Binder variants against a bacterial N-acetyltransferase

The target was a bacterial N-acetyltransferase: MSEVVLVERFPGVEDYLRLRKAAGMHSFSQACAVRGLPKTVYGVHLSRDGEVVAMGRVVGDGGCFFLIVDIAVAPELQGQGLGKRIMGALDAWLRANVPPSAYVSLVADGDAKYLYEKFGFVESAPVAVNMEYIMGVDGSKSTSHLDTSGKPARDH

The starting minibinder was: MELRVEDVEGVEVKYKYKYENYEALYIEVGDVEITFIYDYKTGILDIIVSRYVGNWQEWEEYKIKIPQ

The two are predicted to dock like this:
Amino acid sequence: MSEVVLVERFPGVEDYLRLRKAAGMHSFSQACAVRGLPKTVYGVHLSRDGEVVAMGRVVGDGGCFFLIVDIAVAPELQGQGLGKRIMGALDAWLRANVPPSAYVSLVADGDAKYLYEKFGFVESAPVAVNMEYIMGVDGSKSTSHLDTSGKPARDH
Amino acid sequence: MELRVEDVEGVEVKYKYKYENYEALYIEVGDVEITFIYDYKTGILDIIVSRYVGNWQEWEEYKIKIPQ
């Protein structure tokens, strides 16, 4: 059985986009990824035989707001604790580096919230709710919950 | 403007993308990662310099108008 190794770097643009697509997550344009990935605060991936099979990262201003985004595991390896390994690395970094009083947040869809609860995240509803749209071509604003072709993207 | 890096020791081109309205070049120089994004429509060159400082990733961004 090939060993899965944690690497404390976020994947490059091609592996990032491939893994999001494989995991059924919203497809960002390359323009988004090229601009966004260099501004990661802390990122990790899991590698098996040189292949990126899971990832996750923290973004934010480095002081007041830290967001966990891009948690993904290759579908053929889901259910084997890889998401927990990713979250464990992010949690360890957050506990060591984030100053007191800062916000640490994420948006969980479906059953993913049970993983995040293990790391101390609590559903903020009904005190607060997440509000979102996807920026479309020409500046239009789209909401994934109106898409009748399938369920919305799983994570941010 | 065409983004490119001539053969320079210590500089590794990690990827290069060219699209209808912009192009991007990503290079690595030691522990420093530099992303160049040139928007053909505006003539703005966006430069993002990223590095690892301890266990943090830090970056700086510069926007430069390139004369057409």
């Amino acid at each position: 059985m090939s060993e899965v190794v944690l690497v404390e770097r976020f994947p490059g643009v091609e592996d990032y986009l491939r893994l999001r697509k494989a995991a059924g997550m919203h497809s960002f344009s390359q323009a988004c990824a090229v601009r966004g990935l260099p501004k990661t605060v802390y990122g990790v991936h899991l590698s098996r035989d040189g292949e990126v099979v899971a990832m996750g990262r923290v973004v934010g201003d480095g002081g007041c707001f830290f967001l966990i985004v891009d948690i993904a595991v290759a579908p053929e390896l889901q259910g084997q604790g890889l998401g927990k390994r990713i979250m464990g690395a992010l949690d360890a970094w957050l506990r060591a580096n984030v100053p007191p009083s800062a916000y640490v947040s994420l948006v969980a869809d479906g059953d993913a919230k049970y993983l995040y609860e293990k790391f101390g995240f609590v559903e903020s509803a009904p005190v607060a709710v997440n509000m979102e749209y996807i920026m479309g071509v020409d500046g239009s604003k789209s909401t994934s919950h109106l898409d009748t072709s399938g369920k919305p993207a799983r994570d941010h | 403007m065409e983004l490119r890096v001539e053969d320079v020791e210590g500089v590794e081109v990690k990827y290069k993308y060219k699209y209808e309205n912009y192009e991007a070049l990503y290079i690595e120089v030691g522990d420093v990662e530099i992303t160049f994004i040139y928007d053909y429509k505006t003539g703005i060159l966006d430069i993002i310099v990223s590095r690892y400082v301890g266990n943090w990733q830090e970056w700086e961004e510069y926007k430069i108008k390139i004369p057409q």

All structures and effects described here were computed, and none was measured in an experiment.

The first mutant changed W to M at position 56 of the starting binder, which served as the reference until a better design replaced it. This tryptophan, on strand 5, lay against target residues V41, G62, F66, W93 and N97 and hydrogen bonded to N97. The edit was predicted to diminish binding and was dropped. No reliable complex emerged, but a thin, flexible methionine probably could not replace the ring's broad surface or its hydrogen bond donor.

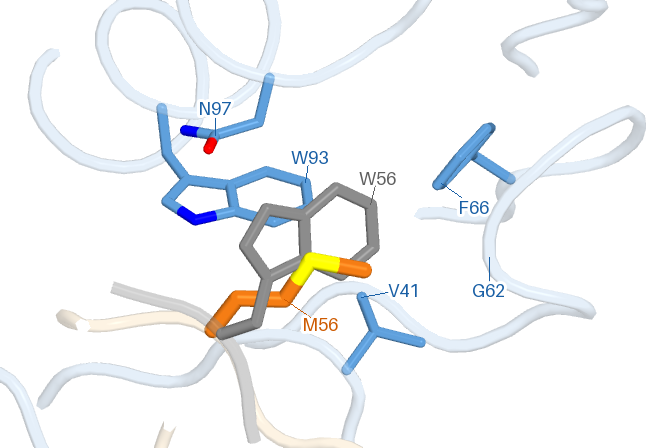
W to M at position 56, with the old side chain in gray, the new one in orange and target residues V41, G62, F66, W93 and N97 in blue. The close-ups each come from a single predicted structure, whose polar contacts are dashed; the text counts only contacts that most of the models share.

In the adjoining loop, N to W at position 55 replaced an asparagine that touched target W93 and hydrogen bonded to it through the backbone, as well as to target N97. The modelled interaction got weaker, and the binder's placement became uncertain. A small polar side chain may have suited this spot better than a bulky ring.

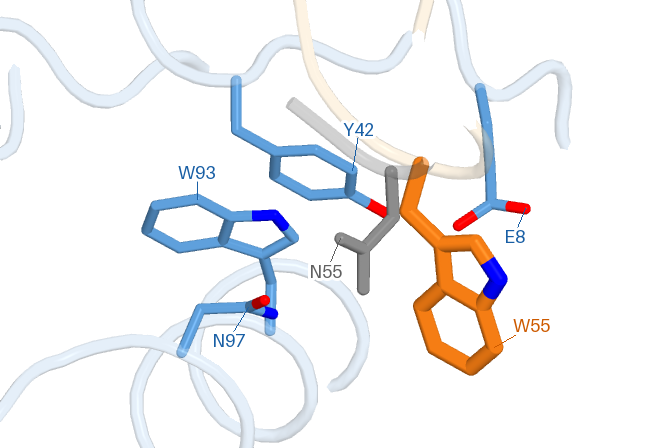
N to W at position 55, near target E8, Y42, W93 and N97.

On strand 2, A to M at position 24 enlarged a residue that only grazed target V34. Predicted binding fell, so the alanine stayed. The new contacts could not be established, though there may have been too little room beside the target's helix for a long side chain.

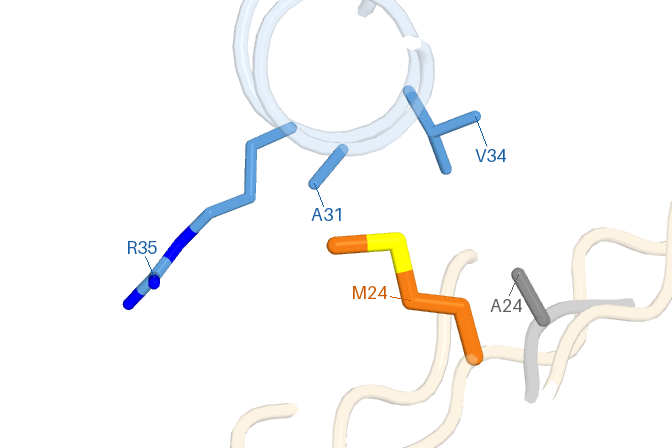
A to M at position 24, beside target A31, V34 and R35.

The edit I to V at position 48 trimmed a strand 4 residue that rested on P38 and K39 in a target loop. This was predicted to diminish binding, and it left no trustworthy bound structure. Valine, with one carbon fewer, perhaps fell short of the loop.

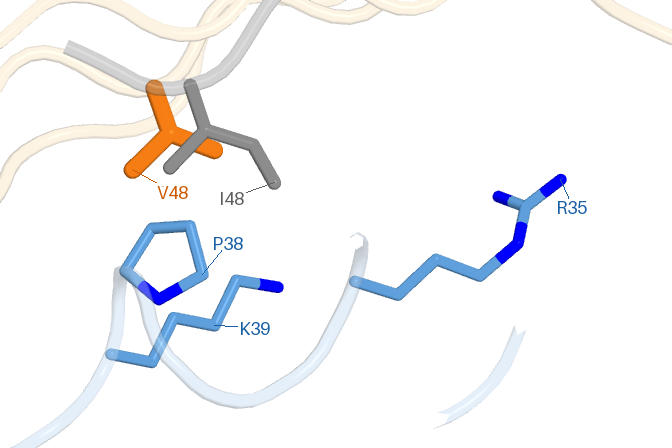
I to V at position 48, with target R35, P38 and K39.

With K to V at position 63, strand 5 gave up a positive charge that sat close to the similarly charged target R35. The computed interaction weakened, and the lysine was kept. Removing a repulsion would ordinarily help, so the original contacts did not explain this result, and the mutant gave no dependable structure to inspect.

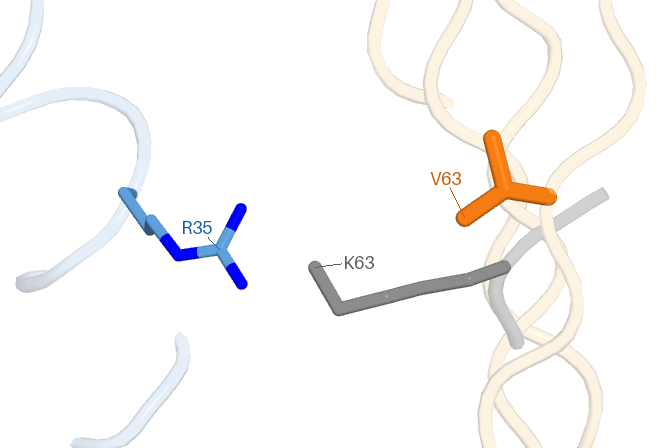
K to V at position 63, near target R35.

Also on strand 5, W to R at position 59 exchanged a ring that lay across target K39 and V41. Binding was predicted to diminish, with no clear docking arrangement. Loss of the aromatic surface was a plausible cause, and a positive charge near target K39 may have added to the cost.

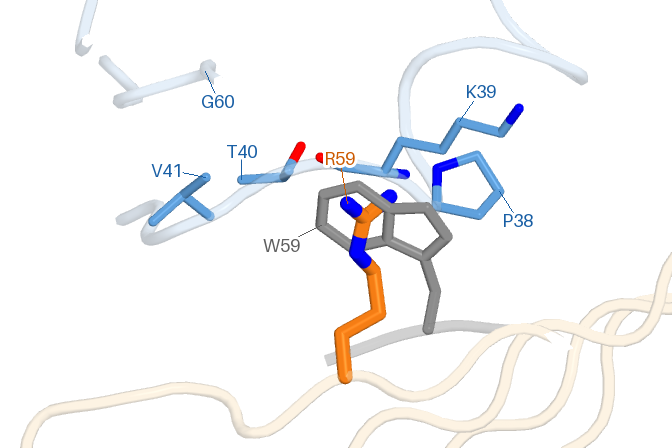
W to R at position 59, with target P38, K39, T40 and V41.

Another mutant, W to L at position 59, offered the same target residues a smaller side chain that was still hydrophobic. Its modelled interaction was weaker than that of the reference. The binder could not be placed with confidence, but the result suggested that hydrophobic character alone was not enough here.

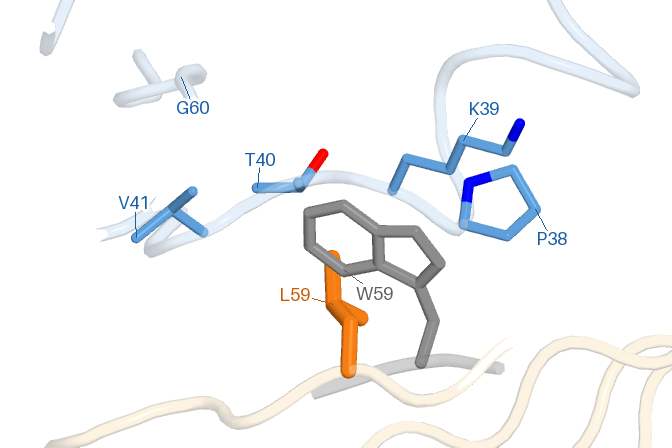
W to L at position 59, with target P38, K39, T40 and V41.

The edit Q to A at position 57 shortened a strand 5 glutamine that touched target T40 and hydrogen bonded to the backbone of target P38. Its own backbone paired with that of target V41. Predicted binding diminished, and the bound geometry was unresolved. Alanine can still form backbone hydrogen bonds, so the missing side chain was the likelier problem.

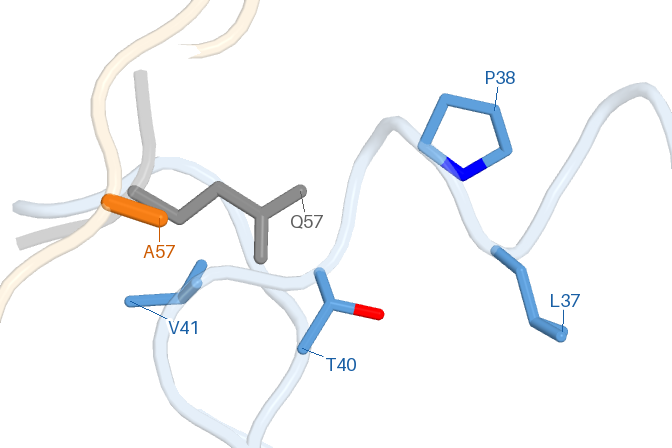
Q to A at position 57, beside target L37, P38, T40 and V41.

Back in the binder's loop, N to L at position 55 put a nonpolar residue of similar size in place of the asparagine bonded to target W93 and N97. The interaction got weaker in the model, which settled on no convincing complex. Neither leucine nor tryptophan has asparagine's amide, which pointed to that group as the useful feature.

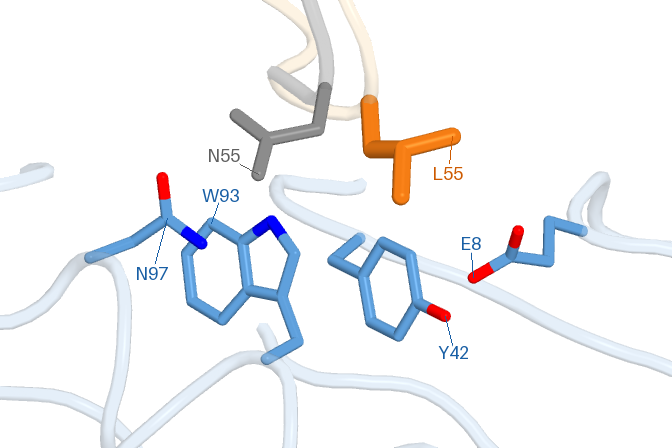
N to L at position 55, near target E8, Y42, W93 and N97.

The next mutant carried W to Q at position 59, trading the ring on target K39 and V41 for a neutral, polar side chain. Computed binding dropped below that of the reference. Where the glutamine would sit was unclear, but like arginine and leucine it probably could not stand in for a wide aromatic face.

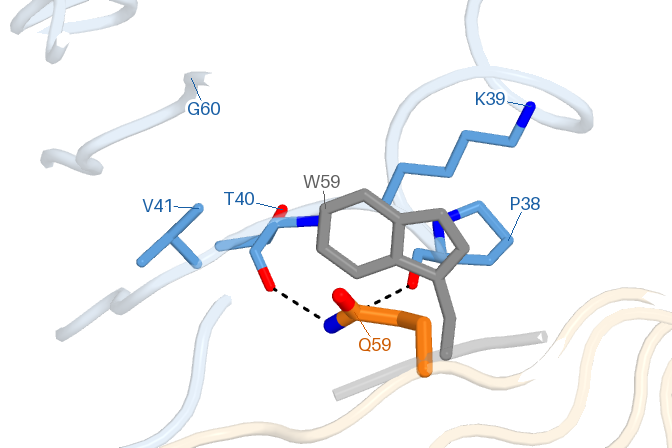
W to Q at position 59, with target P38, K39, T40 and V41.

For I to M at position 48, the branched side chain against target P38 and K39 became longer and more flexible. The edit was predicted to diminish binding, and the methionine's contacts remained unknown. Together with the valine result, this suggested that isoleucine's particular shape mattered.

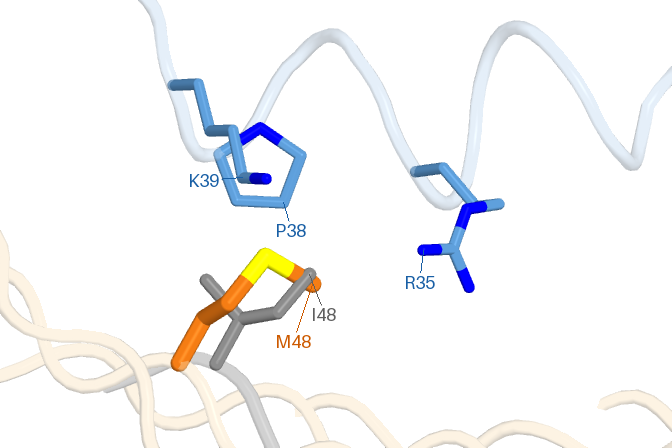
I to M at position 48, with target R35, P38 and K39.

Further along strand 4, S to A at position 50 removed a hydroxyl that hydrogen bonded to the backbone of target P38. A weaker modelled interaction followed. There was no reliable structure to confirm the cause, but alanine's methyl group could not have supplied that bond.

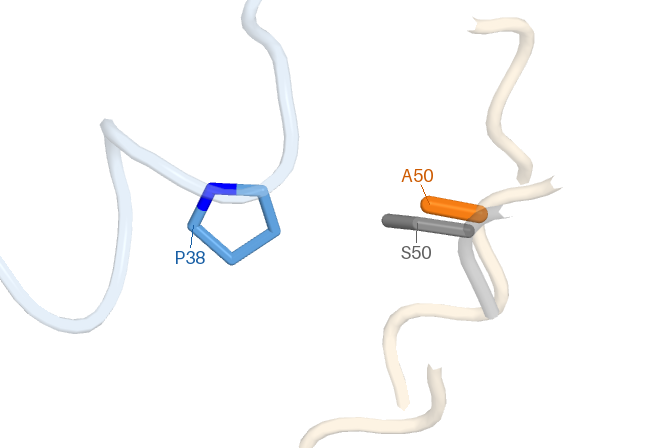
S to A at position 50, beside target P38.

On the same strand, Y to G at position 52 took away a side chain that leaned on target R9. Binding was predicted to diminish, and the starting design remained the reference. The mutant's complex was too uncertain to read. Glycine offers nothing to lie against the arginine, and its flexibility may also have loosened the strand.

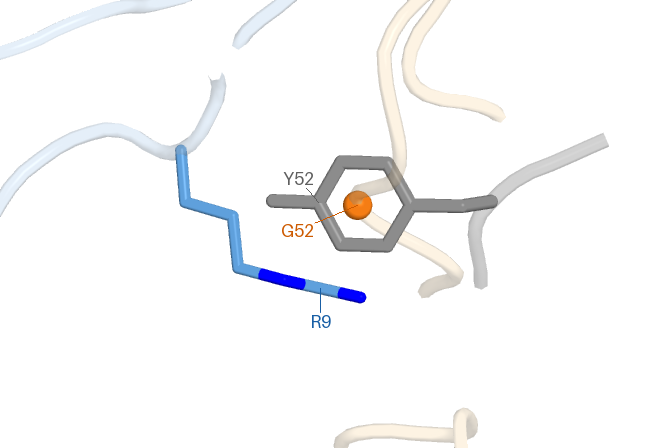
Y to G at position 52, laid onto the earlier design's pose near target R9.

Over on strand 1, Y to E at position 19 replaced a tyrosine that both touched and hydrogen bonded to target Q30. The edit was predicted to boost binding, and this mutant became the reference. The glutamate itself only brushed Q30, but contacts appeared elsewhere: binder Y15 met target V34, binder Y17 hydrogen bonded to target E14, and binder N55 reached target Y42. Removing the bulky ring may have let the sheet settle more favorably on the target.

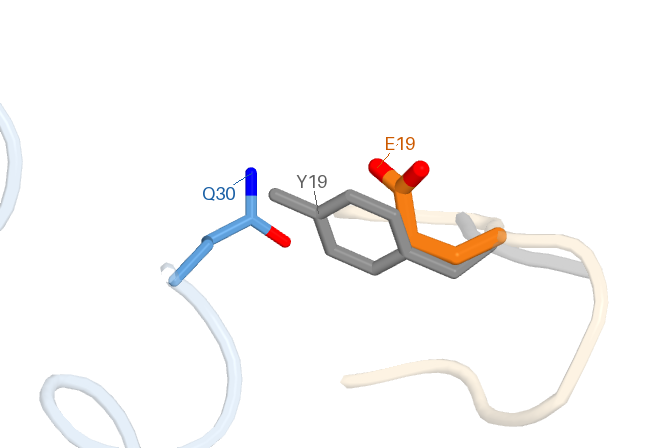
Y to E at position 19, beside target Q30.

With E19 carried forward, W to E at position 59 put a negative charge in place of the tryptophan, which in this reference rested on target K39. The modelled interaction got weaker, so the tryptophan stayed. The glutamate still touched K39 but formed no salt bridge with it. The binder also lost the contacts from its Y17 to target E14, its I48 to target K39 and its N55 to target Y42. As with the other replacements here, the large ring seemed to be what was missing.

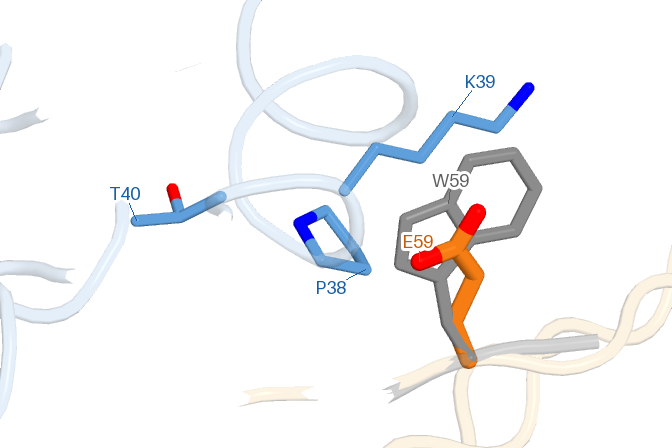
W to E at position 59, with target P38, K39 and T40.

The edit Y to Q at position 52 swapped the ring against target R9 for a slimmer polar side chain. Predicted binding was essentially unchanged, and the reference was retained. The glutamine made no lasting contact with the target. Elsewhere, binder Q57 gained a hydrogen bond to the backbone of target T40, while binder N55 parted from target Y42. The contact with R9 therefore looked dispensable, and glycine's cost may have come from its effect on the strand, although the two edits were made on different references.

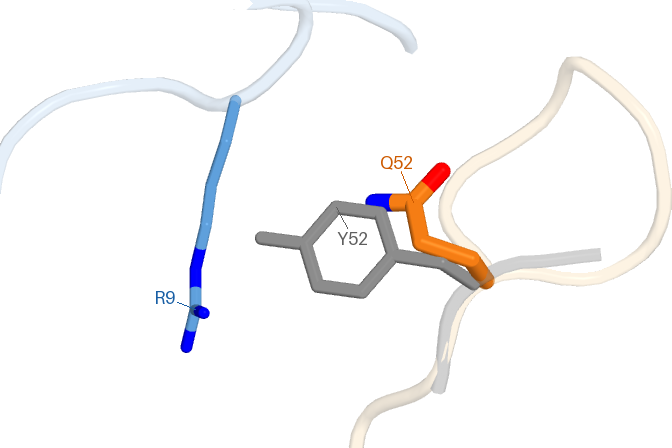
Y to Q at position 52, near target R9.

On strand 2, Y to V at position 26 altered a residue that had no consistent contact with the target. The modelled interaction got stronger, and V26 joined E19 in the new reference. The valine did not engage the target either, but the interface shifted nearby. Binder A24 and T35 now pressed on target V34, and binder Y15 reached target E14. Meanwhile binder Y17 lost its hydrogen bond to E14 and its contact with V34, and binder Y22 lost a hydrogen bond to target Q30. The benefit was presumably indirect, perhaps because a compact residue well suited to strands let its neighbors rearrange.

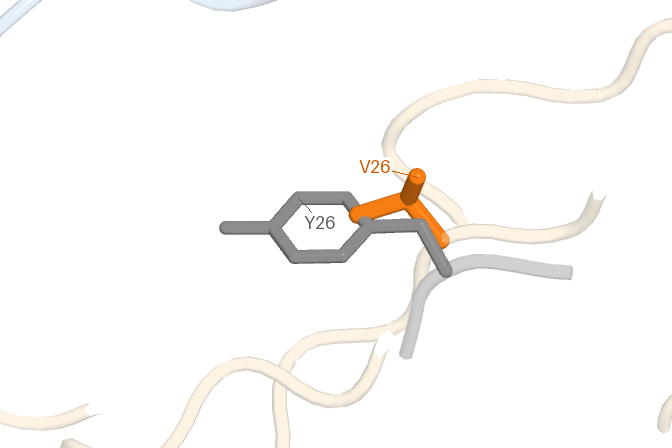
Y to V at position 26, with no target residue close enough to be drawn.

Also on strand 2, Y to H at position 22 shrank a ring that lay on target A31 and hydrogen bonded to its backbone. This was predicted to boost binding, and the edit was kept. The histidine only skimmed A31, while binder Y17 took over the hydrogen bond to that backbone, and binder Y15 both touched and hydrogen bonded to target Q30. The smaller ring probably made room for the two strand 1 tyrosines along the target's helix.

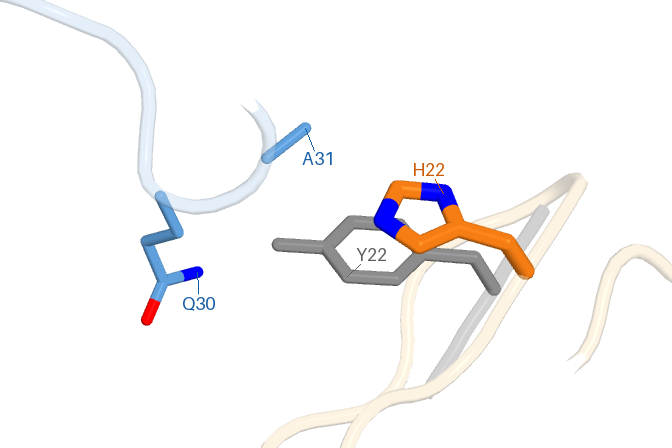
Y to H at position 22, beside target Q30 and A31.

The best design overall combined Y to E at position 19, Y to V at position 26 and Y to H at position 22. Its modelled interaction was far stronger than that of the start, and its interface was predicted with confidence.

Its sequence was: MELRVEDVEGVEVKYKYKEENHEALVIEVGDVEITFIYDYKTGILDIIVSRYVGNWQEWEEYKIKIPQ

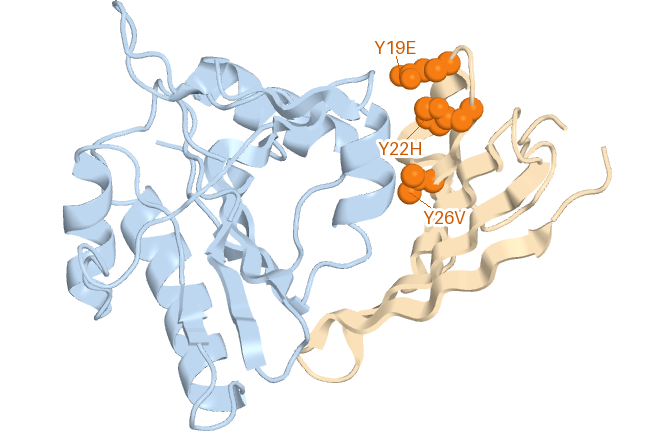
The whole final complex, with the target in pale blue, the binder in pale orange and the side chains that differ from the start as orange spheres.

For this target, the predictions favored large aromatic side chains on binder strand 5. W56 covered target V41, G62, F66, W93 and N97, and W59 lay on target K39, where arginine, leucine, glutamine and glutamate all fared worse. They also favored an isoleucine at binder position 48 against target P38, hydrogen bonding side chains at positions 50 and 57 to meet the backbone of that same target loop, and an asparagine at position 55 beside target W93. In the final model, binder D46 and E61 formed salt bridges with target R35, E61 also paired with target K39, and binder I37 rested on target V34 and R35, though none of these binder positions was varied.

Along the target helix bearing Q30, A31 and V34, the favored arrangement had binder Y15 and Y17 making much of the contact, with residues smaller than tyrosine at positions 19, 22 and 26 and an alanine at position 24. Binder position 52 tolerated glutamine in place of tyrosine. The predictions argued against glycine there, against a long side chain at position 24, and against replacing either tryptophan or stripping the polar groups from positions 50, 55 and 57. They also preferred lysine to valine at position 63, despite the like charge on nearby target R35.